# Substitutions in a minibinder against MucR

The starting design is a 70-residue minibinder that lays its first and third helices against a mostly helical surface of MucR, a transcriptional regulator from Alphaproteobacteria. All structures and binding outcomes here are computed predictions, not measurements.

Target sequence: MAEPEEGESFDSPNLMALTAGIVSNYVTNNPVPQQDLIELILDVHVALETATNNTPTVFRAPLVPAVPIKHSVTPEFIVCLEDGKKFKFLTRHLKTKFNLTPAEYRRKWGLSADYPMVAPNYAQKRAEMAKAAKLGHRKR

Starting design: SDDERRAFLRALILLILEALFAARRGRSLRRIRRRAAAVRRRIRRAGRPRRRIRQIANILDDIFDAYPDQ

Here is the predicted structure of the unmutated complex.
């Protein structure tokens, strides 16, 4: 293969090329689930940045949602952008599986502040239960 | 042909990195999309792509779908 050299000497293109070389060799010989490939690529790039005394580029996670964001909310369910699963009530899933608050989740995915955590058909029932909980006081 | 397969994987992974960095900086992905199309044509001319090549190309497509303005 007539490999082109990196051309110019600024660090980002060289580190990208090195990352691509390392990861391509690794995935040729090692099974890596498709959903983990982006993380592997970025982890190798960060390691190279650190090894070359560069300040690592702090990525917000590369935002490839499990489904298109505009299709993630329906009246009956919300699709979690992290894993593509459907929920009527999203907040507990985010906390349990991803340790994310709703605010962190919205910020991560660039969602509006009013992006729902409860599917629209169930939002009224949630409000009624919150009123009942206030009347009964916290039990523990 | 192992060398050819690694070269295709390297080219696709490089495009993934370039797309992620351009998207982070708010840059258009149009040039990267064109280069990705050229790489895919080369892969097709080399024969049926192996599973790993298809998987990584799918990741690149997912990135392009996430940033559709380009």
């Amino acid at each position: 293969m007539a490999e082109p050299e990196e051309g110019e000497s600024f660090d980002s293109p060289n580190l990208m090329a090195l990352t691509a070389g390392i990861v391509s060799n690794y995935v040729t010989n090692n099974p890596v689930p498709q959903q983990d490939l982006i993380e592997l690529i970025l982890d190798v790039h960060v390691a190279l940045e650190t090894a070359t005394n560069n300040t690592p580029t702090v990525f917000r996670a590369p935002l490839v949602p499990a489904v298109p964001i505009k299709h993630s909310v329906t009246p009956e369910f919300i699709v979690c952008l992290e894993d593509g699963k459907k929920f009527k009530f999203l907040t507990r899933h985010l906390k349990t599986k991803f340790n994310l608050t709703p605010a962190e989740y919205r910020r991560k995915w660039g969602l509006s502040a009013d992006y729902p955590m409860v599917a629209p058909n169930y939002a009224q029932k949630r409000a009624e239960m919150a009123k009942a909980a206030k009347l009964g006081h916290r039990k523990r | 042909s192992d060398d050819e397969r690694r070269a295709f994987l390297r080219a696709l992974i490089l495009l993934i990195l370039e797309a992620l960095f351009a998207a982070r900086r708010g840059r258009s992905l149009r040039r990267i999309r064109r280069r990705a199309a050229a790489v895919r044509r080369r892969i097709r001319r080399a024969g049926r792509p192996r599973r790993r090549i298809r998987q990584i190309a799918n990741i690149l497509d997912d990135i392009f779908d996430a940033y559709p303005d380009q």

Residues belong to the binder unless marked as the target's. On helix 1, Ile13, Leu14, Ile16, Leu17 and Phe21 cover a largely nonpolar patch around target Met16, Ala20 and Ile41. On helix 3, Ile59 rests on target Leu37 and Ile38, while Arg52 hydrogen-bonds to the target backbone. This design is the first running best.

1. Leu9Gln/Arg10Leu/Phe21Leu/Ile63Met replaces residues touching, respectively, target Ser24; Ala20 and Gly21; Met16, His45 and Phe59; and, faintly, Val64. I'd call it a heavy loser for predicted binding. No reliable pose emerges. Lost nonpolar packing may contribute, but the substitutions cannot be judged separately.

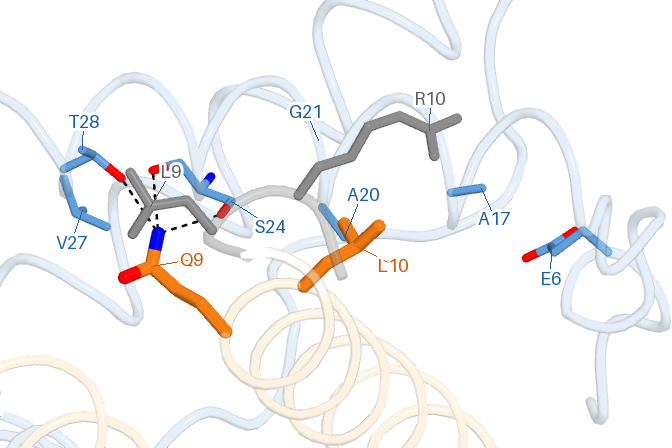
Arg10Leu and Leu9Gln near target Ala20, Gly21 and Ser24, with old side chains gray, new ones orange and target residues blue. Dashes in these pictures mark polar contacts in a single prediction; some don't hold up in repeat predictions, and the text doesn't count them.

2. Leu9Val/Ile59Leu alters the contacts with target Ser24 and with target Leu37 and Ile38. The variant is predicted to be affinity-lowering. Both new residues keep those partners, but Arg6 leaves target Thr28, Gln55 leaves target Gln34, and Arg52 loses its bond to target Asn30. These indirect losses may outweigh a new Arg6 bond to target Asn25.

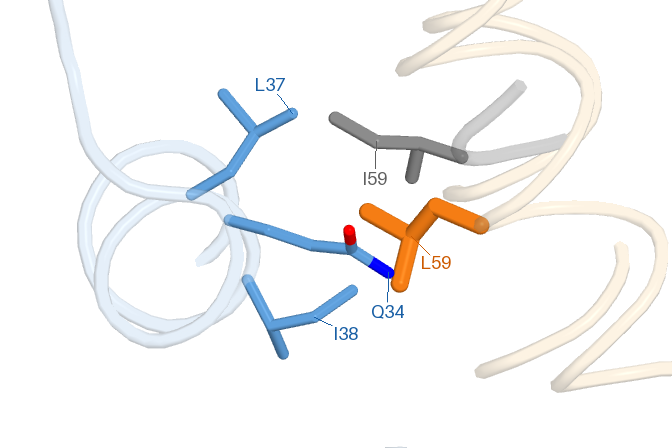
Ile59Leu beside target Gln34, Leu37 and Ile38.

3. Phe21Ser/Ile63Leu removes the ring lying on target Met16, His45 and Phe59 and changes a residue grazing target Val64. Predicted binding vs. the running best: weaker. Ser21 only brushes target Met16, and Leu63 finds no steady partner. Serine is probably too small and polar to cover this patch.

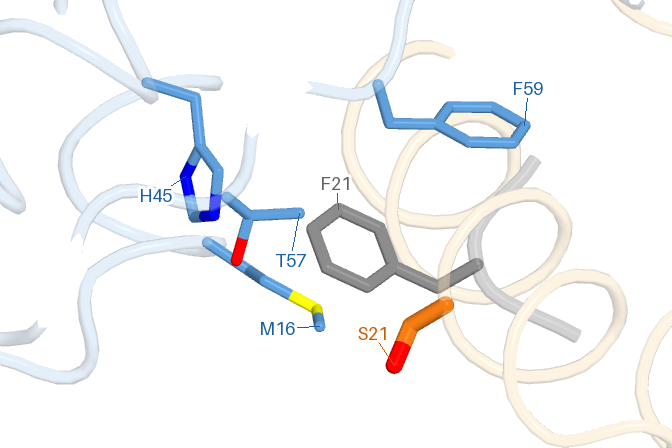
Phe21Ser beside target Met16, His45 and Phe59.

4. Leu17Trp/Leu20Ala/Arg24Gln/Asn58Ser changes the leucine on target Met16, Thr19 and Ile41, two residues along the target's Thr57–Pro62 stretch, and a light contact with target Gln34. I'd expect it to lose badly on binding. The complex becomes uncertain, perhaps because tryptophan is too bulky for the space Leu17 fills.

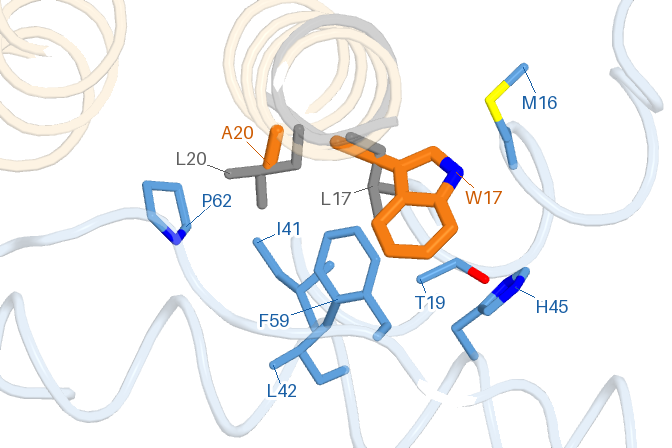
Leu17Trp and Leu20Ala among target Met16, Thr19, Ile41 and Pro62.

5. Ile13Phe/Leu14Val/Leu17Gln/Leu20Lys rewrites the helix 1 face that covers target Met16, Ala20, Val23, Ile41 and Pro62. Modelled binding vs. the running best: far weaker. The binder cannot be placed reliably. Crowding at position 13 and a polar amide buried at 17 are both plausible causes.

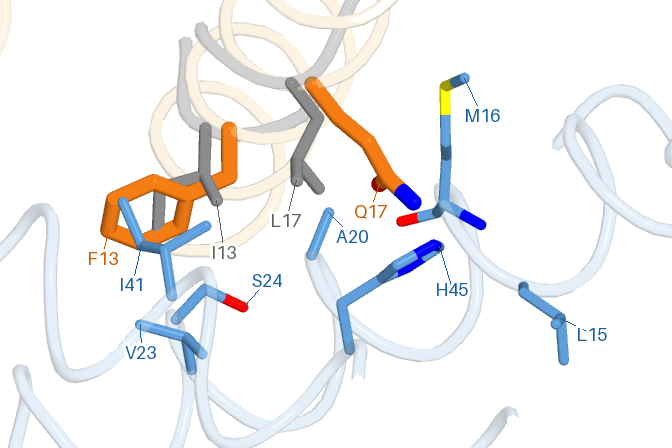
Ile13Phe and Leu17Gln, overlaid on the earlier pose, near target Met16, Ala20 and Ile41.

6. Ile13Val/Arg52Thr/Ile59Leu trims the residue on target Ala20, Val23, Ser24 and Ile41, removes the arginine bonded to target Val27 and Asn30, and reshapes the contact with target Leu37 and Ile38. I'd call it a large predicted loss. With no dependable pose, contacts cannot explain why.

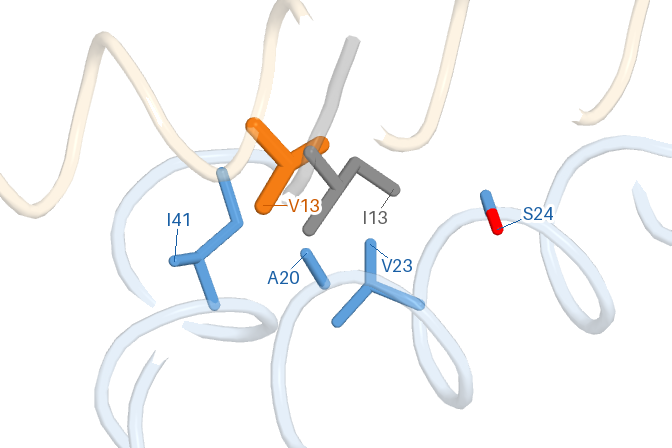
Ile13Val among target Ala20, Val23, Ser24 and Ile41.

7. Leu9Ala/Leu14Trp/Arg52Trp/Ala66Trp replaces residues meeting target Ser24, Met16, Val27 and, marginally, Pro65. The variant is computed to be sharply affinity-lowering. It settles into no convincing pose; three added tryptophans may be more bulk than the interface can take.

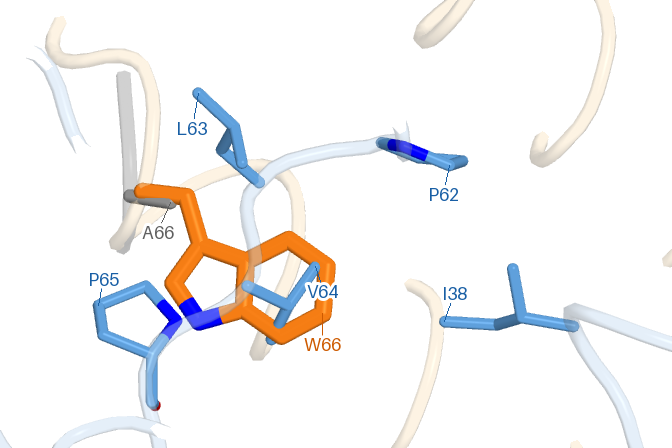
Ala66Trp, overlaid on the earlier pose, near target Leu63, Val64 and Pro65.

8. Arg10Tyr/Leu17Pro/Ile56Val/Ile63Leu changes helix 1 contacts around target Ala20 and Met16, plus light helix 3 contacts with target Val27, Leu37 and Val64. Against the running best, expected binding is much weaker. No trustworthy pose remains. Proline lacks a backbone amide hydrogen and may well disrupt helix 1.

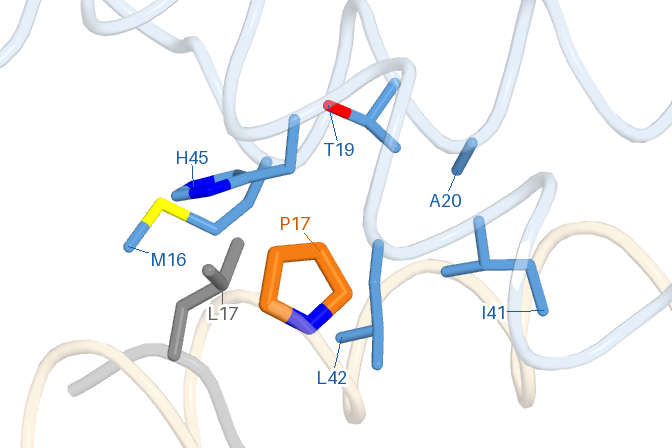
Leu17Pro near target Met16, Thr19 and Ile41.

9. Arg10Glu/Ile13Val/Ile59Leu reverses the charge over target Ala20 and Gly21 and changes the isoleucines centred on target Val23 and Leu37. I'd call it a loser for modelled binding. The new residues keep their partners, except that Val13 no longer reaches target Ser24. Arg52 also loses packing on target Val27 and its bond to target Asn30, which may contribute.

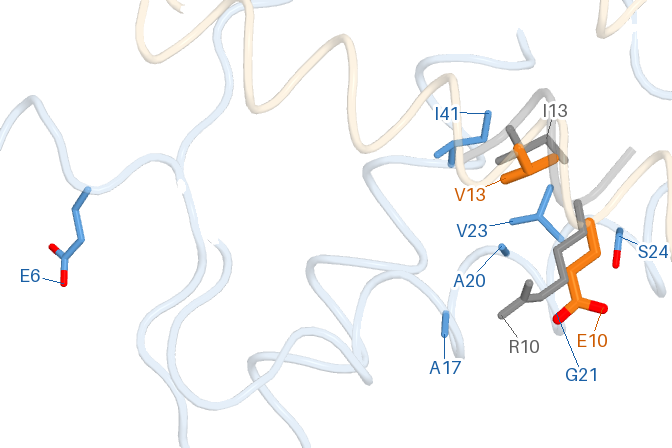
Ile13Val and Arg10Glu near target Ala20, Gly21, Val23 and Ser24.

10. Leu14Thr/Leu20Ala/Arg24Val shortens side chains resting on target Met16, Pro62, and Thr57 through Phe59. The prediction marks it as strongly affinity-lowering. Its placement is unresolved, possibly because so much packing surface goes at once.

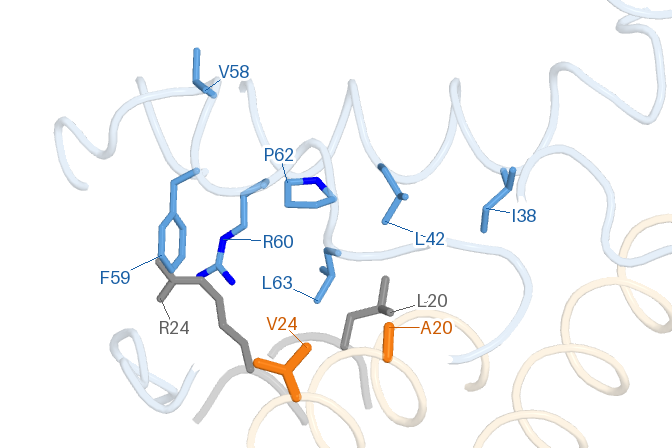
Arg24Val and Leu20Ala near target Val58, Phe59 and Pro62.

11. Arg5Glu/Ile13Val/Ile56Ala changes an arginine with no steady partner, the isoleucine on target Ala20, Val23, Ser24 and Ile41, and another grazing target Val27 and Leu37. It is predicted to be affinity-enhancing and becomes the running best. The binder shifts: Gln55 hydrogen-bonds to the backbone of target Val32, and Asn58 to target Gln34. Smaller side chains may let helix 3 settle differently, although Ile13Val also appears in losing variants 6 and 9.

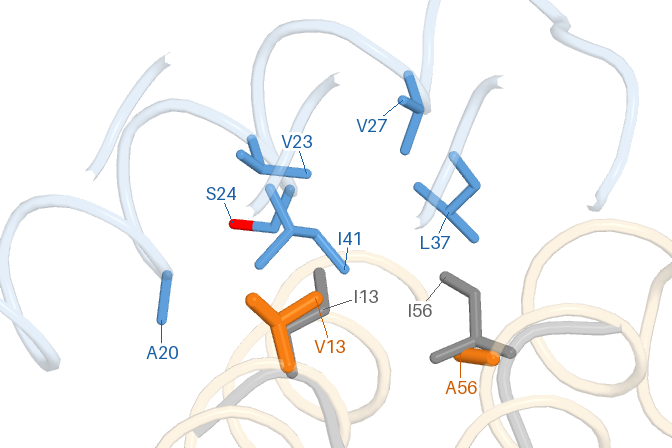
Ile13Val and Ile56Ala among target Val23, Val27, Leu37 and Ile41.

12. Leu9Val/Arg10Glu/Ile16Phe/Ile59Leu replaces residues on target Ser24; Ala20 and Gly21; Ile41; and Gln34, Leu37 and Ile38. Predicted binding vs. the running best: stronger, so all four carry forward. The pose moves again, Phe16 spans target Ile38 and Ile41, and the Gln55 backbone bonds to target Gln34. The ring's wider nonpolar reach is a plausible cause, since the other substitutions occur in earlier losers, but they may also suit the new pose better.

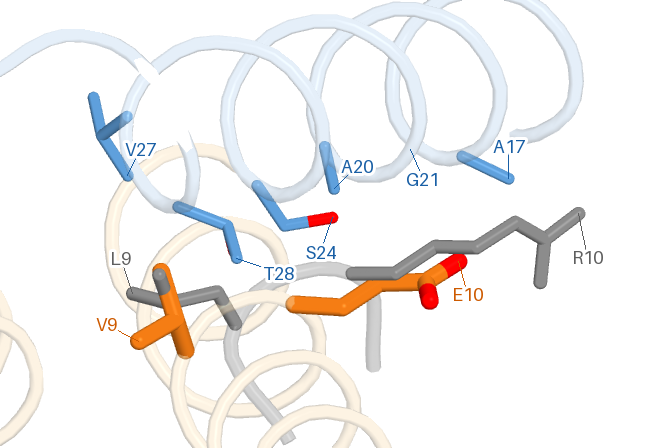
Arg10Glu and Leu9Val near target Ala20, Gly21 and Ser24.

13. Leu20Arg/Phe21Leu/Arg52Ile changes a leucine now skimming target Leu42 and Leu63, the ring on target Met16 and His45, and the arginine on target Val27 and Thr28. I'd call it about neutral for predicted binding, and it is not kept. Arg20 packs against target Leu42 and Phe59 and bonds to the latter's backbone. Leu21 retains only target Met16, and Ile52 only packing on target Val27, so gains and losses may cancel.

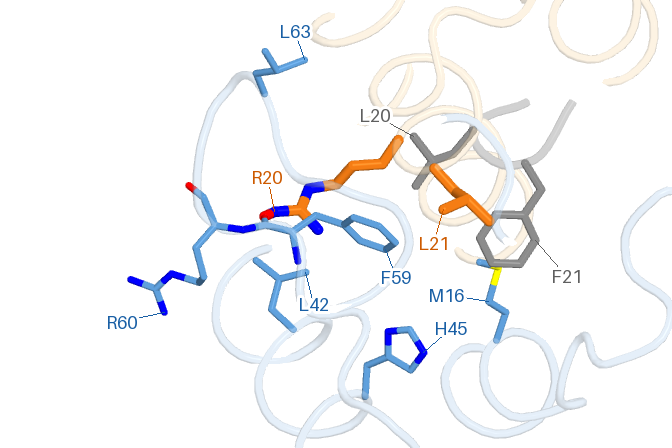
Leu20Arg and Phe21Leu near target Met16, Leu42, His45 and Phe59.

14. Ala36Gly/Arg52Thr changes a helix 2 residue with no steady target contact and the arginine bonded to the backbone of target Val27. The variant is modelled as affinity-enhancing and becomes the running best. Thr52 rests on target Val27 without that bond, while Glu5 meets target Thr28 and Arg6 bonds to target Asn25. A compact residue at 52 may help helix 1 seat in this background, though the glycine's share is unknown.

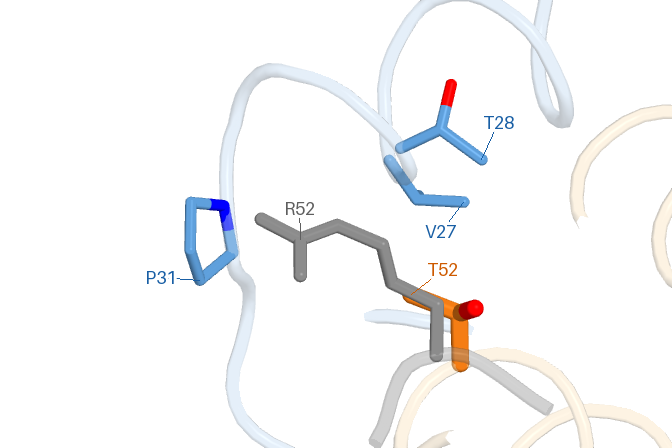
Arg52Thr near target Val27, Thr28 and Pro31.

15. Leu14Val/Leu17Gln/Ile63Pro/Ala66Val alters both leucines on target Met16, the isoleucine on target Leu63, and an alanine brushing target Pro68. Computed binding vs. the running best: far weaker. No credible pose is found. Glutamine on a nonpolar patch and proline within helix 3 could each be responsible.

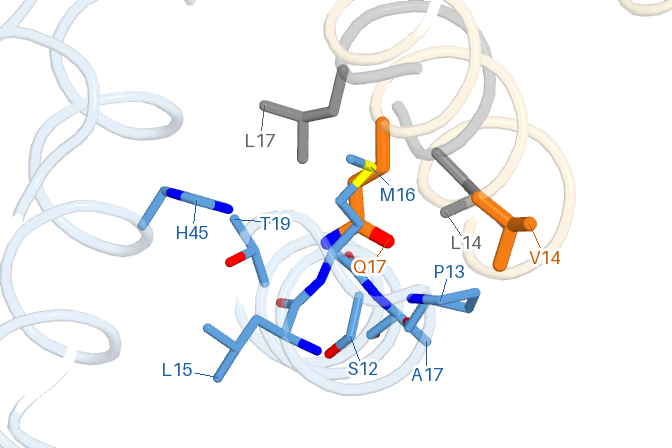
Leu17Gln and Leu14Val, overlaid on the earlier pose, near target Met16, Thr19 and His45.

16. Arg6Glu/Phe16Leu reverses the charge beside target Ser24 and Asn25 and removes the ring now touching target Ile38, Ile41 and Leu63. I'd call it a major loser for predicted binding. Glu6 keeps its partners, but the pose shifts, Leu16 misses target Leu63, and Gln55 loses its backbone bond to target Gln34. Either the shorter reach or the charge reversal could matter.

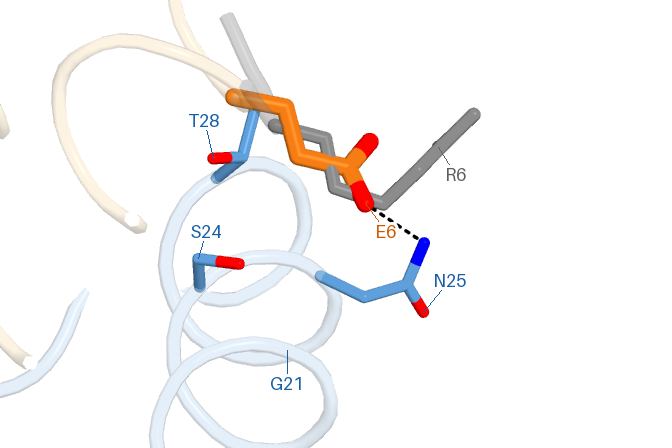
Arg6Glu near target Ser24, Asn25 and Thr28.

17. Leu14Trp/Asn58Ser enlarges a residue on target Met16 and shortens the one bonded to target Gln34. It is expected to be affinity-lowering. Trp14 adds contact with target Ala17, but Ser58 hardly reaches target Gln34, suggesting that the extra packing does not repay the lost hydrogen bond.

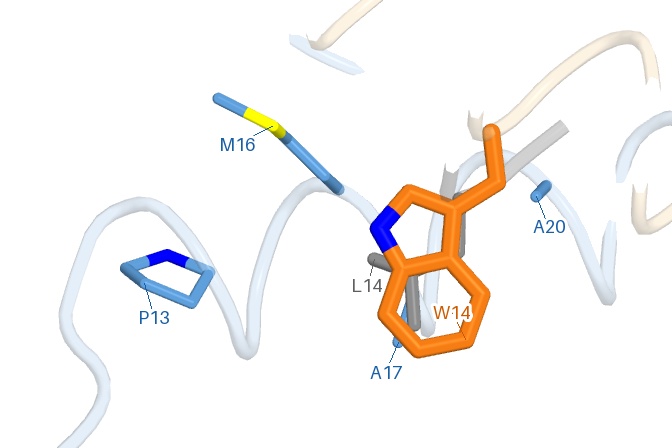
Leu14Trp beside target Met16 and Ala17.

18. Val9Ile/Phe16Ser/Thr52Asn/Asn58Asp replaces residues on target Ser24; Ile38, Ile41 and Leu63; Val27; and Gln34. Predicted binding vs. the running best: weaker. Ile9 and Asn52 both engage target Val27, but Ser16 has no lasting contact and Asp58 lacks the bond to target Gln34. Those losses probably dominate.

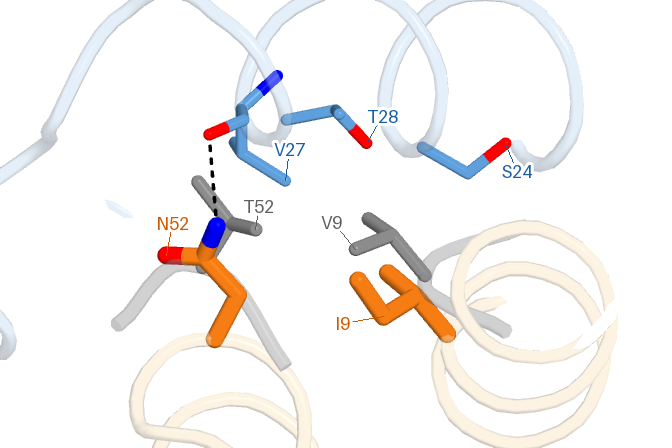
Val9Ile and Thr52Asn near target Ser24, Val27 and Thr28.

19. Glu10Tyr/Leu17Ile/Arg51Met changes the residue over target Ala20 and Gly21, the leucine on target Met16, Thr19, Ile41 and His45, and an arginine skimming the target's Pro31–Pro33 loop. I'd call it a loser for computed binding. Tyr10 keeps the same partners, while Ile17 loses target His45. Isoleucine branches closer to the backbone and may fit this site less well.

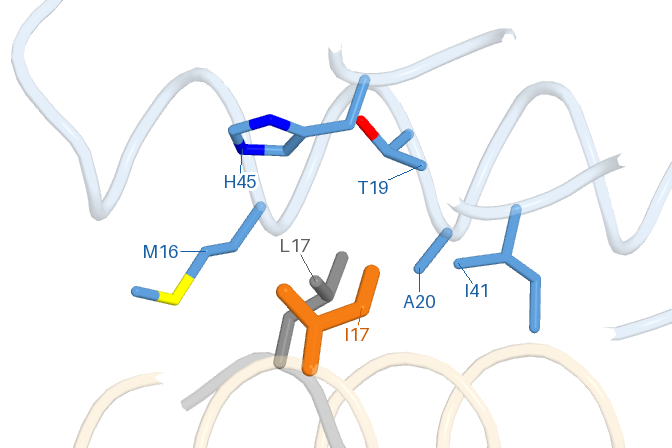
Leu17Ile among target Met16, Thr19, Ile41 and His45.

The overall best is variant 14, predicted to bind far better than the start, with a confidently modelled interface. It carries Arg5Glu/Leu9Val/Arg10Glu/Ile13Val/Ile16Phe/Ala36Gly/Arg52Thr/Ile56Ala/Ile59Leu.

Final design: SDDEERAFVEALVLLFLEALFAARRGRSLRRIRRRGAAVRRRIRRAGRPRRTIRQAANLLDDIFDAYPDQ

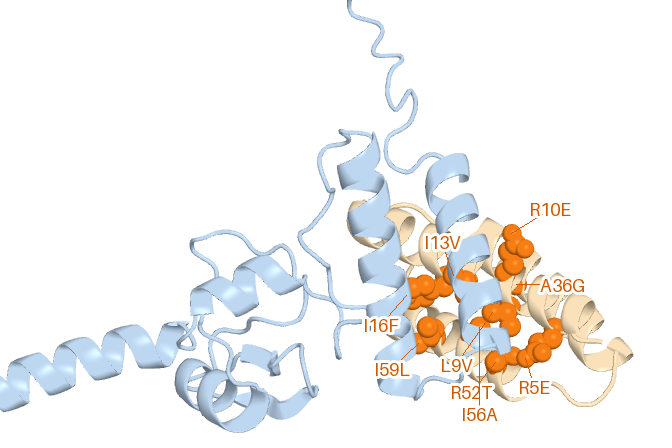
The final complex, with the target pale blue, the binder pale orange and side chains that differ from the start as orange spheres.

Against MucR, the predictions favor a nonpolar helix 1 face: compact Val13 on target Ala20 and Ile41, Leu14, Leu17 and Phe21 around target Met16, and aromatic Phe16 reaching target Ile38, Ile41 and Leu63. On helix 3 they favor small residues at 52 and 56, aliphatic ones at 59 and 63, and the amides Gln55 and Asn58 bonding to target Val32 and Gln34. Arg6 adds a bond to target Asn25.

They disfavor replacing Leu14 or Leu17, shrinking Phe16, putting serine at 21, losing the Asn58 hydrogen bond, and placing proline in the contact helices. Every variant combines substitutions, so these preferences are inferences, and a substitution that is part of a loser in one background can be part of a winner in another.